Student: The target is a DsbA family protein from Streptomyces: MSDSSPVRTDALVLDVWCELQCPDCRGALDDVRALRARYGDRLEPRLRHFPLEKHKHAFAAAQAAEEALEQGQGWAYVEAVLERVEELDRRGEPFLVEVARELGLDAEEFDTALIDGRHILTVDADQAEGKAIGVTGTPTYVVGGERLCGGKSQEGLRERIEGIVDRLLADGTA

The starting design is an 80-residue minibinder: SEEELDRLLTTFSEQEKGIFVHWAERGLYEDFKRMLEKRPEKLGASTENKVKFYQAVYDAIPDEYPEMKEIALEYLRAAQ

Predicted structure:
């Protein structure tokens, strides 16, 4: 999944509110992959940070994901971290840097970004916006103004997202 | 360039000051100390450059955050 695609003015945005210590967000990766395969360039999944306070490394991981996104591998980075979430739990920031290196990212710039806190304010802003619109857990999807909570009630969730997206694309709404 | 290095060590944007405040408000002193130690190292700072950097960080932290200012001052004193 490439994160460096040209900007589309008519693509429907799917906000995916995630955090990288949440195991349920692994399912969000599957949903994003399936939805991109189904809708192609007509649907733009967008990672929105919602670090849960109970997870010690979630805020640092969100910053890491932002740097990976800036370097063009945001979704690949999120996937790699979530596949090994127990290593994040145990190792914290050293693991986040190791994943960046494994993906061939500019590890020196990655490390610098984390040291300087370059993405802190972006993560803060996402978290504040999530709270303001009623996000209380992850994953949470927002498309066409509709908010759909994942996690415990995931059955049929992808079908519900598809129904909303199909309707919006048929109406010409972006 | 030498002018760019001096600017990077002694001038902080409003965004950068906001990051210092973020750490201060949440008591994230270890993250702040790590930045104080590693940022000048990554820029290849001399002892003189480090003194300028720590002074500039001290000056950039609002007076409302005395514990953070004291941490910056400790690094400034140690570098002198």
């Amino acid at each position: 999944m490439s994160d460096s695609s040209p900007v589309r003015t008519d693509a429907l945005v799917l906000d995916v509110w995630c955090e990288l210590q949440c195991p349920d967000c692994r399912g969000a990766l599957d949903d994003v992959r399936a939805l991109r395969a189904r809708y192609g360039d007509r649907l733009e999944p967008r990672l929105r940070h919602f670090p849960l306070e109970k997870h010690k490394h979630a805020f640092a991981a969100a910053q890491a994901a932002e740097e990976a996104l800036e370097q063009g591998q945001g979704w690949a980075y999120v996937e790699a971290v979530l596949e090994r979430v127990e290593e994040l739990d145990r190792r914290g920031e050293p693991f986040l840097v190791e994943v960046a290196r494994e993906l061939g990212l500019d590890a020196e710039e990655f490390d610098t970004a984390l040291i300087d806190g370059r993405h802190i304010l972006t993560v803060d802003a996402d978290q504040a916006e999530g709270k303001a619109i009623g996000v209380t857990g992850t994953p949470t999807y927002v498309v066409g103004g509709e908010r759909l909570c994942g996690g415990k009630s995931q059955e049929g969730l992808r079908e519900r997202i598809e129904g909303i997206v199909d309707r919006l694309l048929a109406d010409g709404t972006a | 360039s030498e002018e760019e290095l001096d600017r990077l060590l002694t001038t902080f944007s409003e965004q950068e000051k906001g990051i210092f405040v973020h750490w201060a408000e949440r008591g994230l002193y270890e993250d702040f100390k790590r930045m104080l130690e590693k940022r000048p190292e990554k820029l290849g700072a001399s002892t003189e450059n480090k003194v300028k950097f720590y002074q500039a960080v001290y000056d950039a932290i609002p007076d409302e955050y005395p514990e953070m200012k004291e941490i910056a001052l400790e690094y400034l004193r140690a570098a002198q």

How does it sit?

Tutor: Every structure and outcome here is computed, and none is confirmed by experiment. On binder helix 2, I19, H22 and W23 cover target F59, D116, G117, I120 and L121. Binder H22 hydrogen-bonds to target D124, which also pairs with binder R26. On helix 3, binder R34, R39 and K42 form salt bridges with target E93, D116 and the E108 and D111 pair, respectively, while binder K38 rests against target I115.

Student: Is the I19F variant going to bind worse?

Tutor: Yes, far worse, by prediction. Binder I19 lies against target G117 and L121, and with phenylalanine no reliable complex emerges. The ring may be too bulky so near the target backbone.

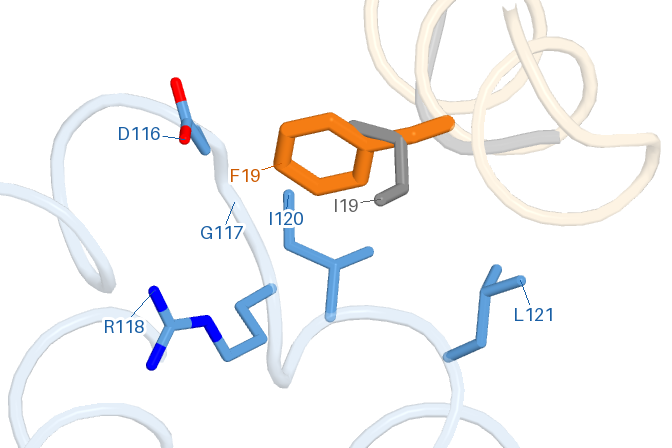
I19F overlaid on the earlier pose near target G117 and L121, with the old side chain gray, the new one orange and target residues blue. Dashes in these pictures mark polar contacts in a single prediction; the text counts only contacts that most of the models share.

Student: Suppose someone swaps in H22F/W23Y. Is that an upgrade?

Tutor: No, a large predicted downgrade. The original rings cover target F59, D116 and I120, with binder H22 bonding to target D124. The new design has no dependable placement, and neither swap can be singled out.

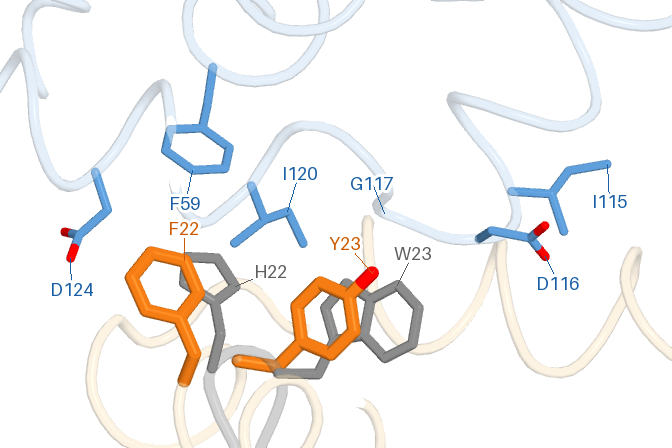
H22F/W23Y beside target F59, D116, I120 and D124.

Student: Does it bind better with W23F alone?

Tutor: No, it is modelled as much worse, with an uncertain pose. Binder W23 spans target D116 and I120, and a smaller ring probably cannot replace that broad indole surface.

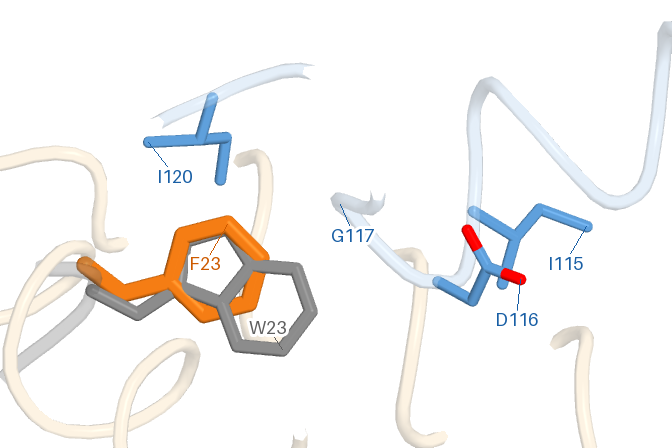
W23F beside target D116 and I120.

Student: Does I19V bind more tightly or more loosely than the incumbent?

Tutor: More tightly, in the prediction, so it becomes the incumbent. Valine keeps the contact with target G117 and trades L121 for I120. A shorter branched side chain may sit more comfortably here while remaining hydrophobic.

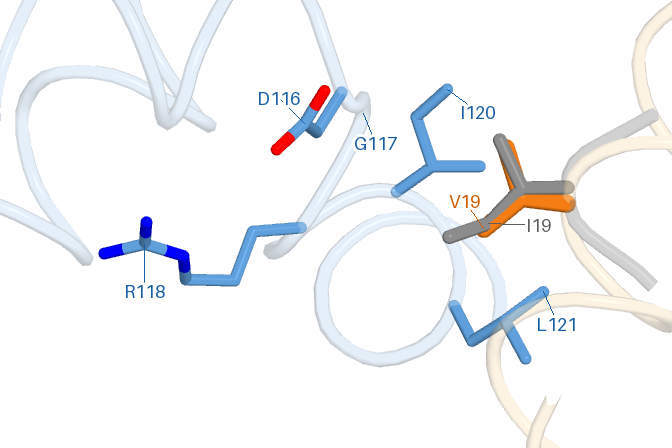
I19V among target G117, I120 and L121.

Student: Is Q15F/M35E worth synthesizing for tighter binding?

Tutor: No, expect far worse binding. In the incumbent, binder Q15 hydrogen-bonds to the backbone of target R118, and binder M35 grazes target I115 and D116. The variant docks unconvincingly. Phenylalanine cannot make that bond, and glutamate brings negative charge toward an aspartate, so either could hurt.

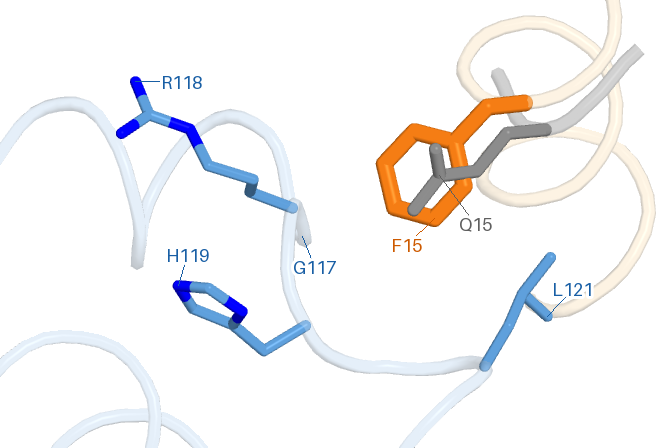
Q15F overlaid on the earlier pose near target R118 and L121.

Student: Characterise the binding outcome of M35S.

Tutor: Strongly impaired, as computed. On helix 3, serine replaces methionine's light touch with a hydrogen bond to the backbone of target I115. Binder R26 and L28 also reach target F59, and R26 bonds to target Q127. These gains do not explain the decline.

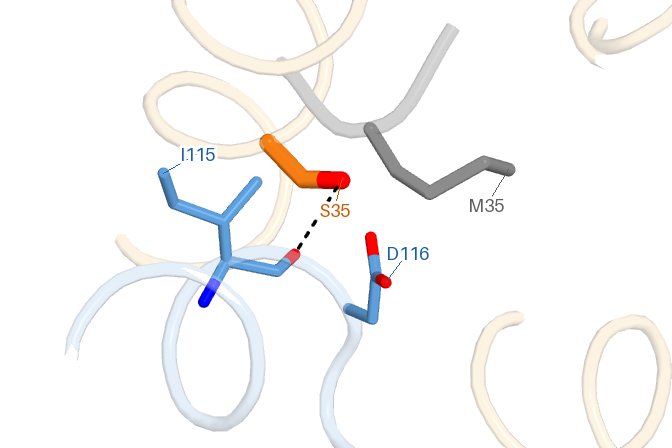
M35S beside target I115 and D116.

Student: Is Q15K/K38M going to bind worse?

Tutor: Yes, the prediction is much worse, with no trustworthy pose. The swaps alter both the glutamine bonded to target R118 and the lysine lying on target I115. Methionine keeps a long chain but drops a charge that may suit this acidic neighbourhood.

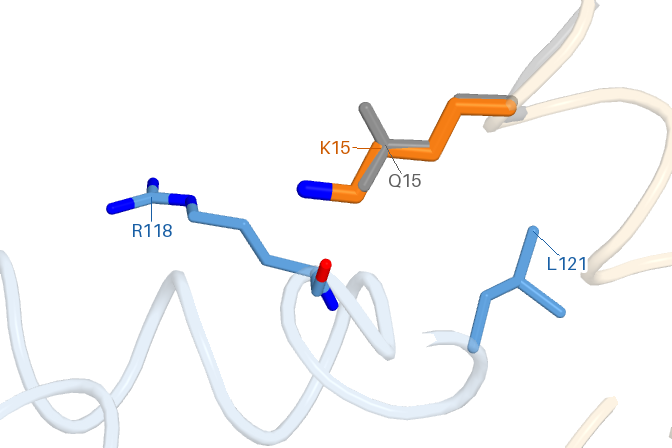
Q15K overlaid on the earlier pose near target R118 and L121.

Student: Would V19S be an upgrade?

Tutor: No, a steep computed downgrade. Serine still meets target G117 but loses I120, and binder Q15 loses its bond to target R118. The position seems to need nonpolar surface as well as modest size.

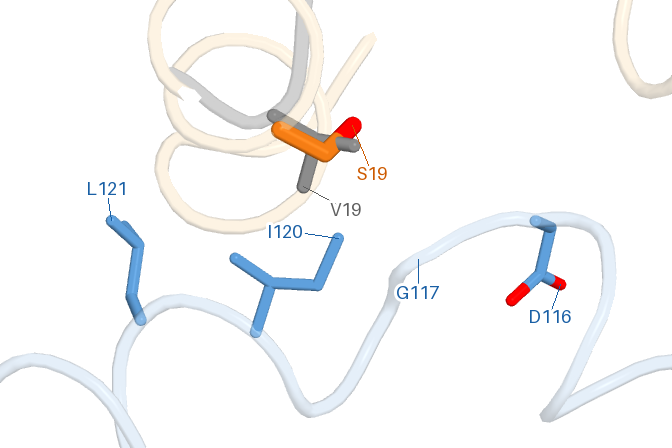
V19S beside target G117 and I120.

Student: Does it bind better with Q15E/K42L?

Tutor: No, it is predicted to be far worse. Binder K42 pairs with target E108 and D111 while lying along T112 and I115; leucine keeps only I115. Binder E15 merely brushes target L121 instead of bonding to R118, and binder W23 leaves target I120. The lost salt bridges are a plausible cause, though the swaps are not separated.

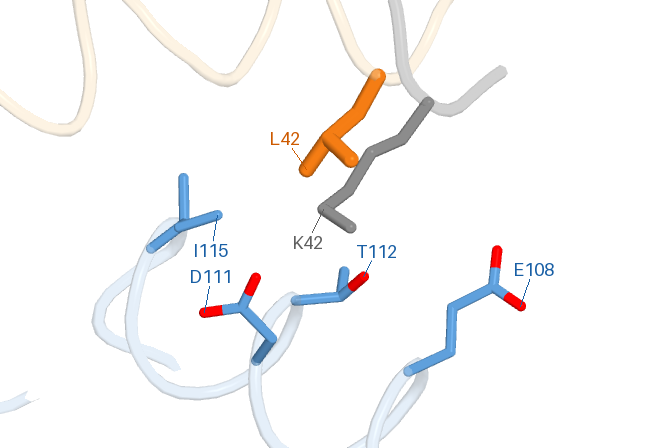
K42L beside target E108, D111, T112 and I115.

Student: Is H22F/Y75F tighter or looser than the incumbent?

Tutor: Tighter, as modelled, and both swaps join I19V in the incumbent. Binder F22 keeps target F59 and I120 and rests against D124 without histidine's hydrogen bond, so that bond looks dispensable. Binder position 75, on helix 5, has no consistent target contact before or after, but it may still contribute.

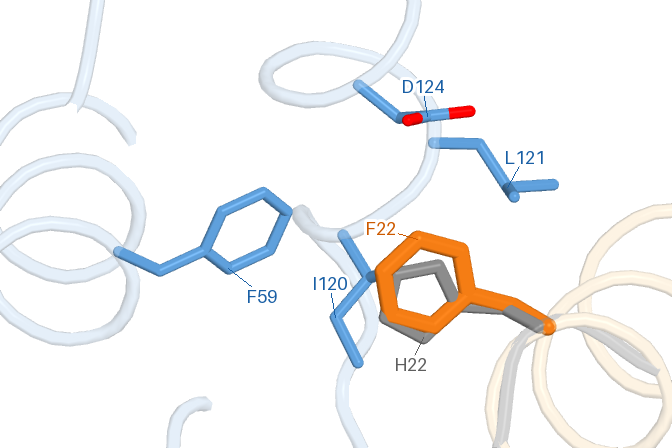
H22F among target F59, I120 and D124.

Student: Is R26Y/M35D worth making for tighter binding?

Tutor: No, its predicted binding is much worse and its placement unresolved. Tyrosine cannot keep arginine's salt bridge to target D124, and aspartate puts an acid where methionine skims target I115 and D116. Both make the binder more negative against an acidic surface, which probably hurts.

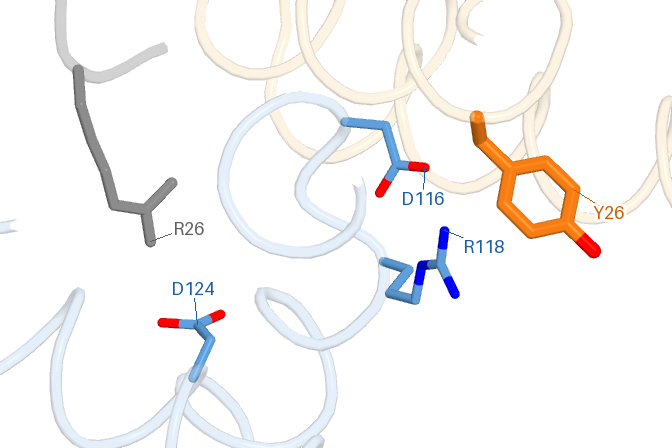
R26Y overlaid on the earlier pose, with target D116, R118 and D124.

Student: How would you characterise V19L/K42R?

Tutor: Severely impaired binding is predicted, without a credible pose. Leucine may crowd valine's spot on target G117 and I120. Arginine keeps the charge facing target E108 and D111 but changes its shape. Either could be responsible.

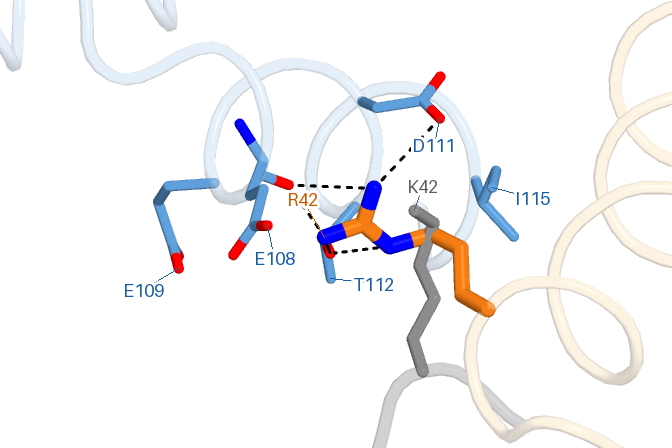
K42R beside target E108, D111 and I115.

Student: Will Q15L/K42V bind worse?

Tutor: Yes, far worse in the model, with no settled arrangement. These nonpolar side chains can supply neither the hydrogen bond to target R118 nor the salt bridges to target E108 and D111, which may be why.

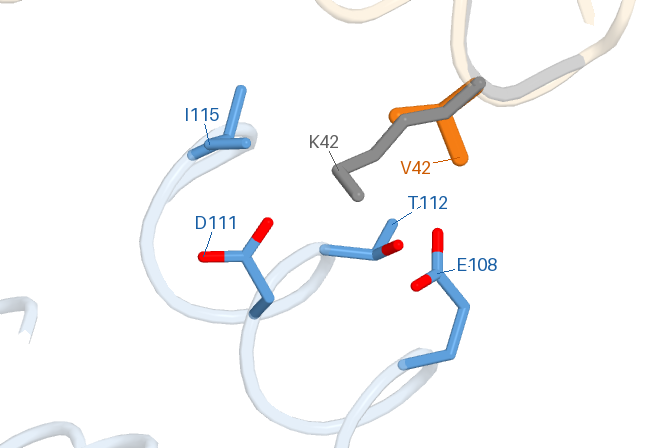
K42V overlaid on the earlier pose near target E108, D111 and I115.

Student: Suppose V19I goes in. An upgrade?

Tutor: No, more of a wash by prediction, so valine stays. Isoleucine again touches target G117 and L121 rather than I120, and binder W23 gains target D116. Valine's earlier advantage apparently depends on the rest of the binder.

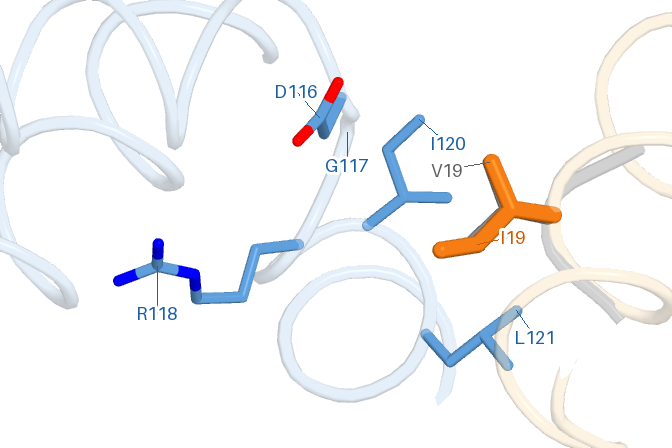
V19I among target G117, I120 and L121.

Student: Is binding better with G18A?

Tutor: No, it is computed to be about the same, and glycine stays. Either residue at this helix 2 position only skims target L121. Binder W23 gains target D116 without evident benefit.

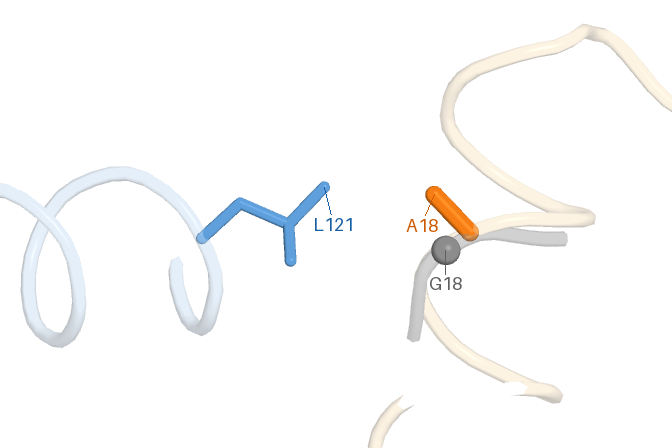
G18A beside target L121.

Student: Does G18K/W23F hold more tightly or more loosely?

Tutor: Much more loosely, by prediction, and the docking is uncertain. Lysine adds bulk near target L121, while phenylalanine shrinks the ring on target I120. W23F alone already fares badly in the starting design, so the lysine's share is unknown.

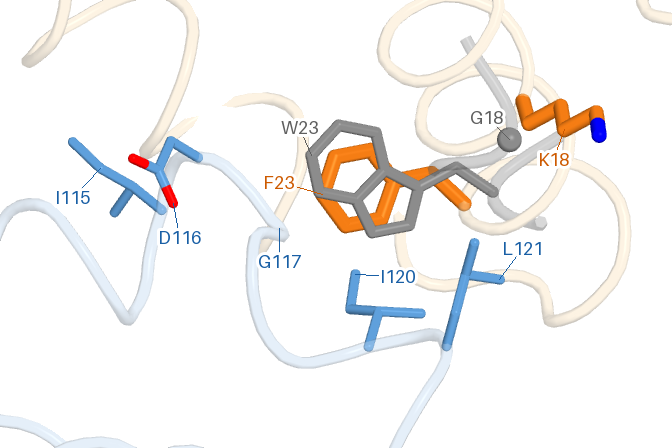
G18K/W23F near target D116, I120 and L121.

Student: Is F22V/R26K worth synthesizing?

Tutor: Yes, likely: it is predicted to bind better and becomes the incumbent. Binder V22 gives up target F59 for L121, keeping I120 and D124. Binder K26 retains the salt bridge to target D124, lies against F59 and hydrogen-bonds to Q127. Binder L28 also reaches target F59, binder W23 shifts from target I120 to D116 and G117, and binder Q15 loses its backbone bond. The smaller side chains may let helix 2 settle differently, but the credit belongs to the pair.

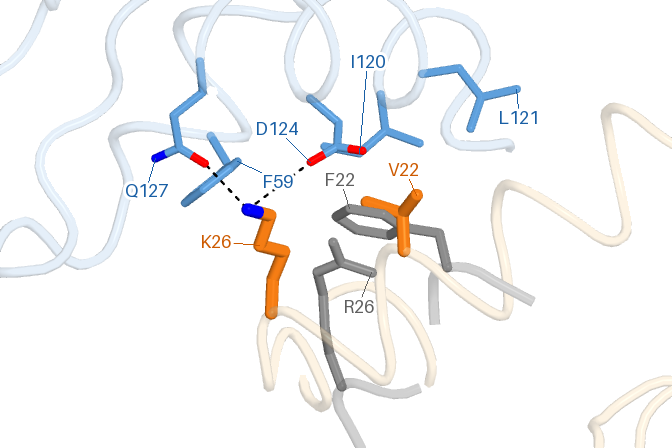
F22V/R26K among target F59, I120, L121, D124 and Q127.

Student: Characterise the outcome of W23Y/D31K.

Tutor: Greatly impaired binding is expected. Binder D31 sits near the like-charged target E93, yet lysine finds no lasting partner there. Binder Y23 touches target I120 instead of D116 and G117. Although binder V19 gains target L121, helix 3 loses R39's salt bridge to target D116, M35's contact with target I115 and R34's close fit against target E93. Any relief from repulsion seems outweighed.

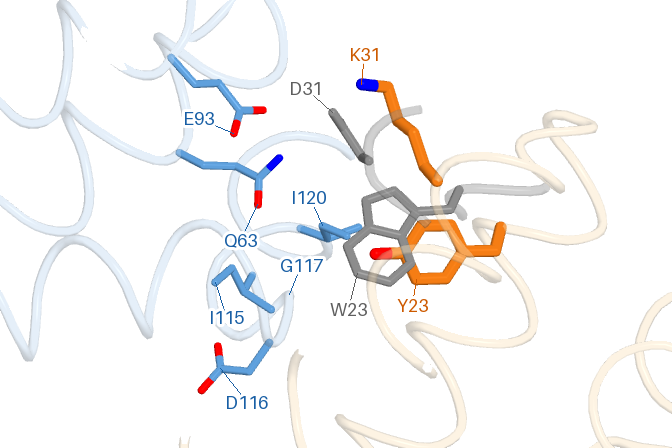
W23Y/D31K with target E93, D116, G117 and I120.

Student: Which design is best overall?

Tutor: The one carrying I19V/H22V/R26K/Y75F, predicted to bind far better than the start, with a confidently modelled interface: SEEELDRLLTTFSEQEKGVFVVWAEKGLYEDFKRMLEKRPEKLGASTENKVKFYQAVYDAIPDEYPEMKEIALEFLRAAQ

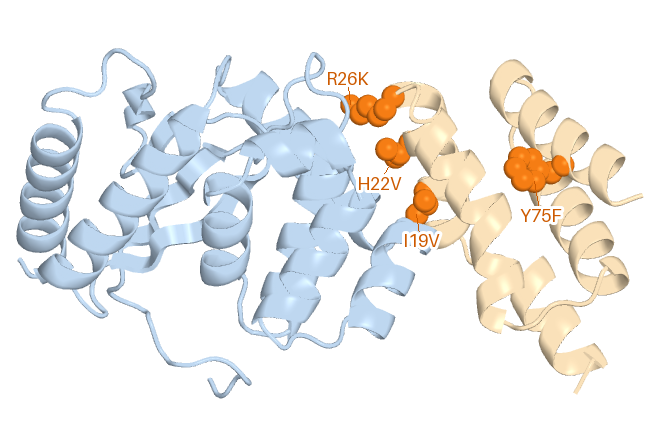
The final complex, with the target pale blue, the binder pale orange and side chains that differ from the start as orange spheres.

Student: What does this target want from a binder?

Tutor: The predictions favor compact hydrophobic side chains at binder positions 19 and 22, against target G117, I120 and L121, and tryptophan at binder 23, over target D116 and G117. Binder L28 covers target F59, and binder M35 and K38 cover target I115. Around these, they favor positive charges: binder K26 for target D124, R34 for target E93, R39 for target D116, and K42 for target E108 and D111.

On the binder, they disfavor phenylalanine or serine at 19, a smaller ring at 23 and serine at 35. Acids at 35 and replacements for Q15, K38 or K42 also look risky, though that evidence comes only from paired swaps.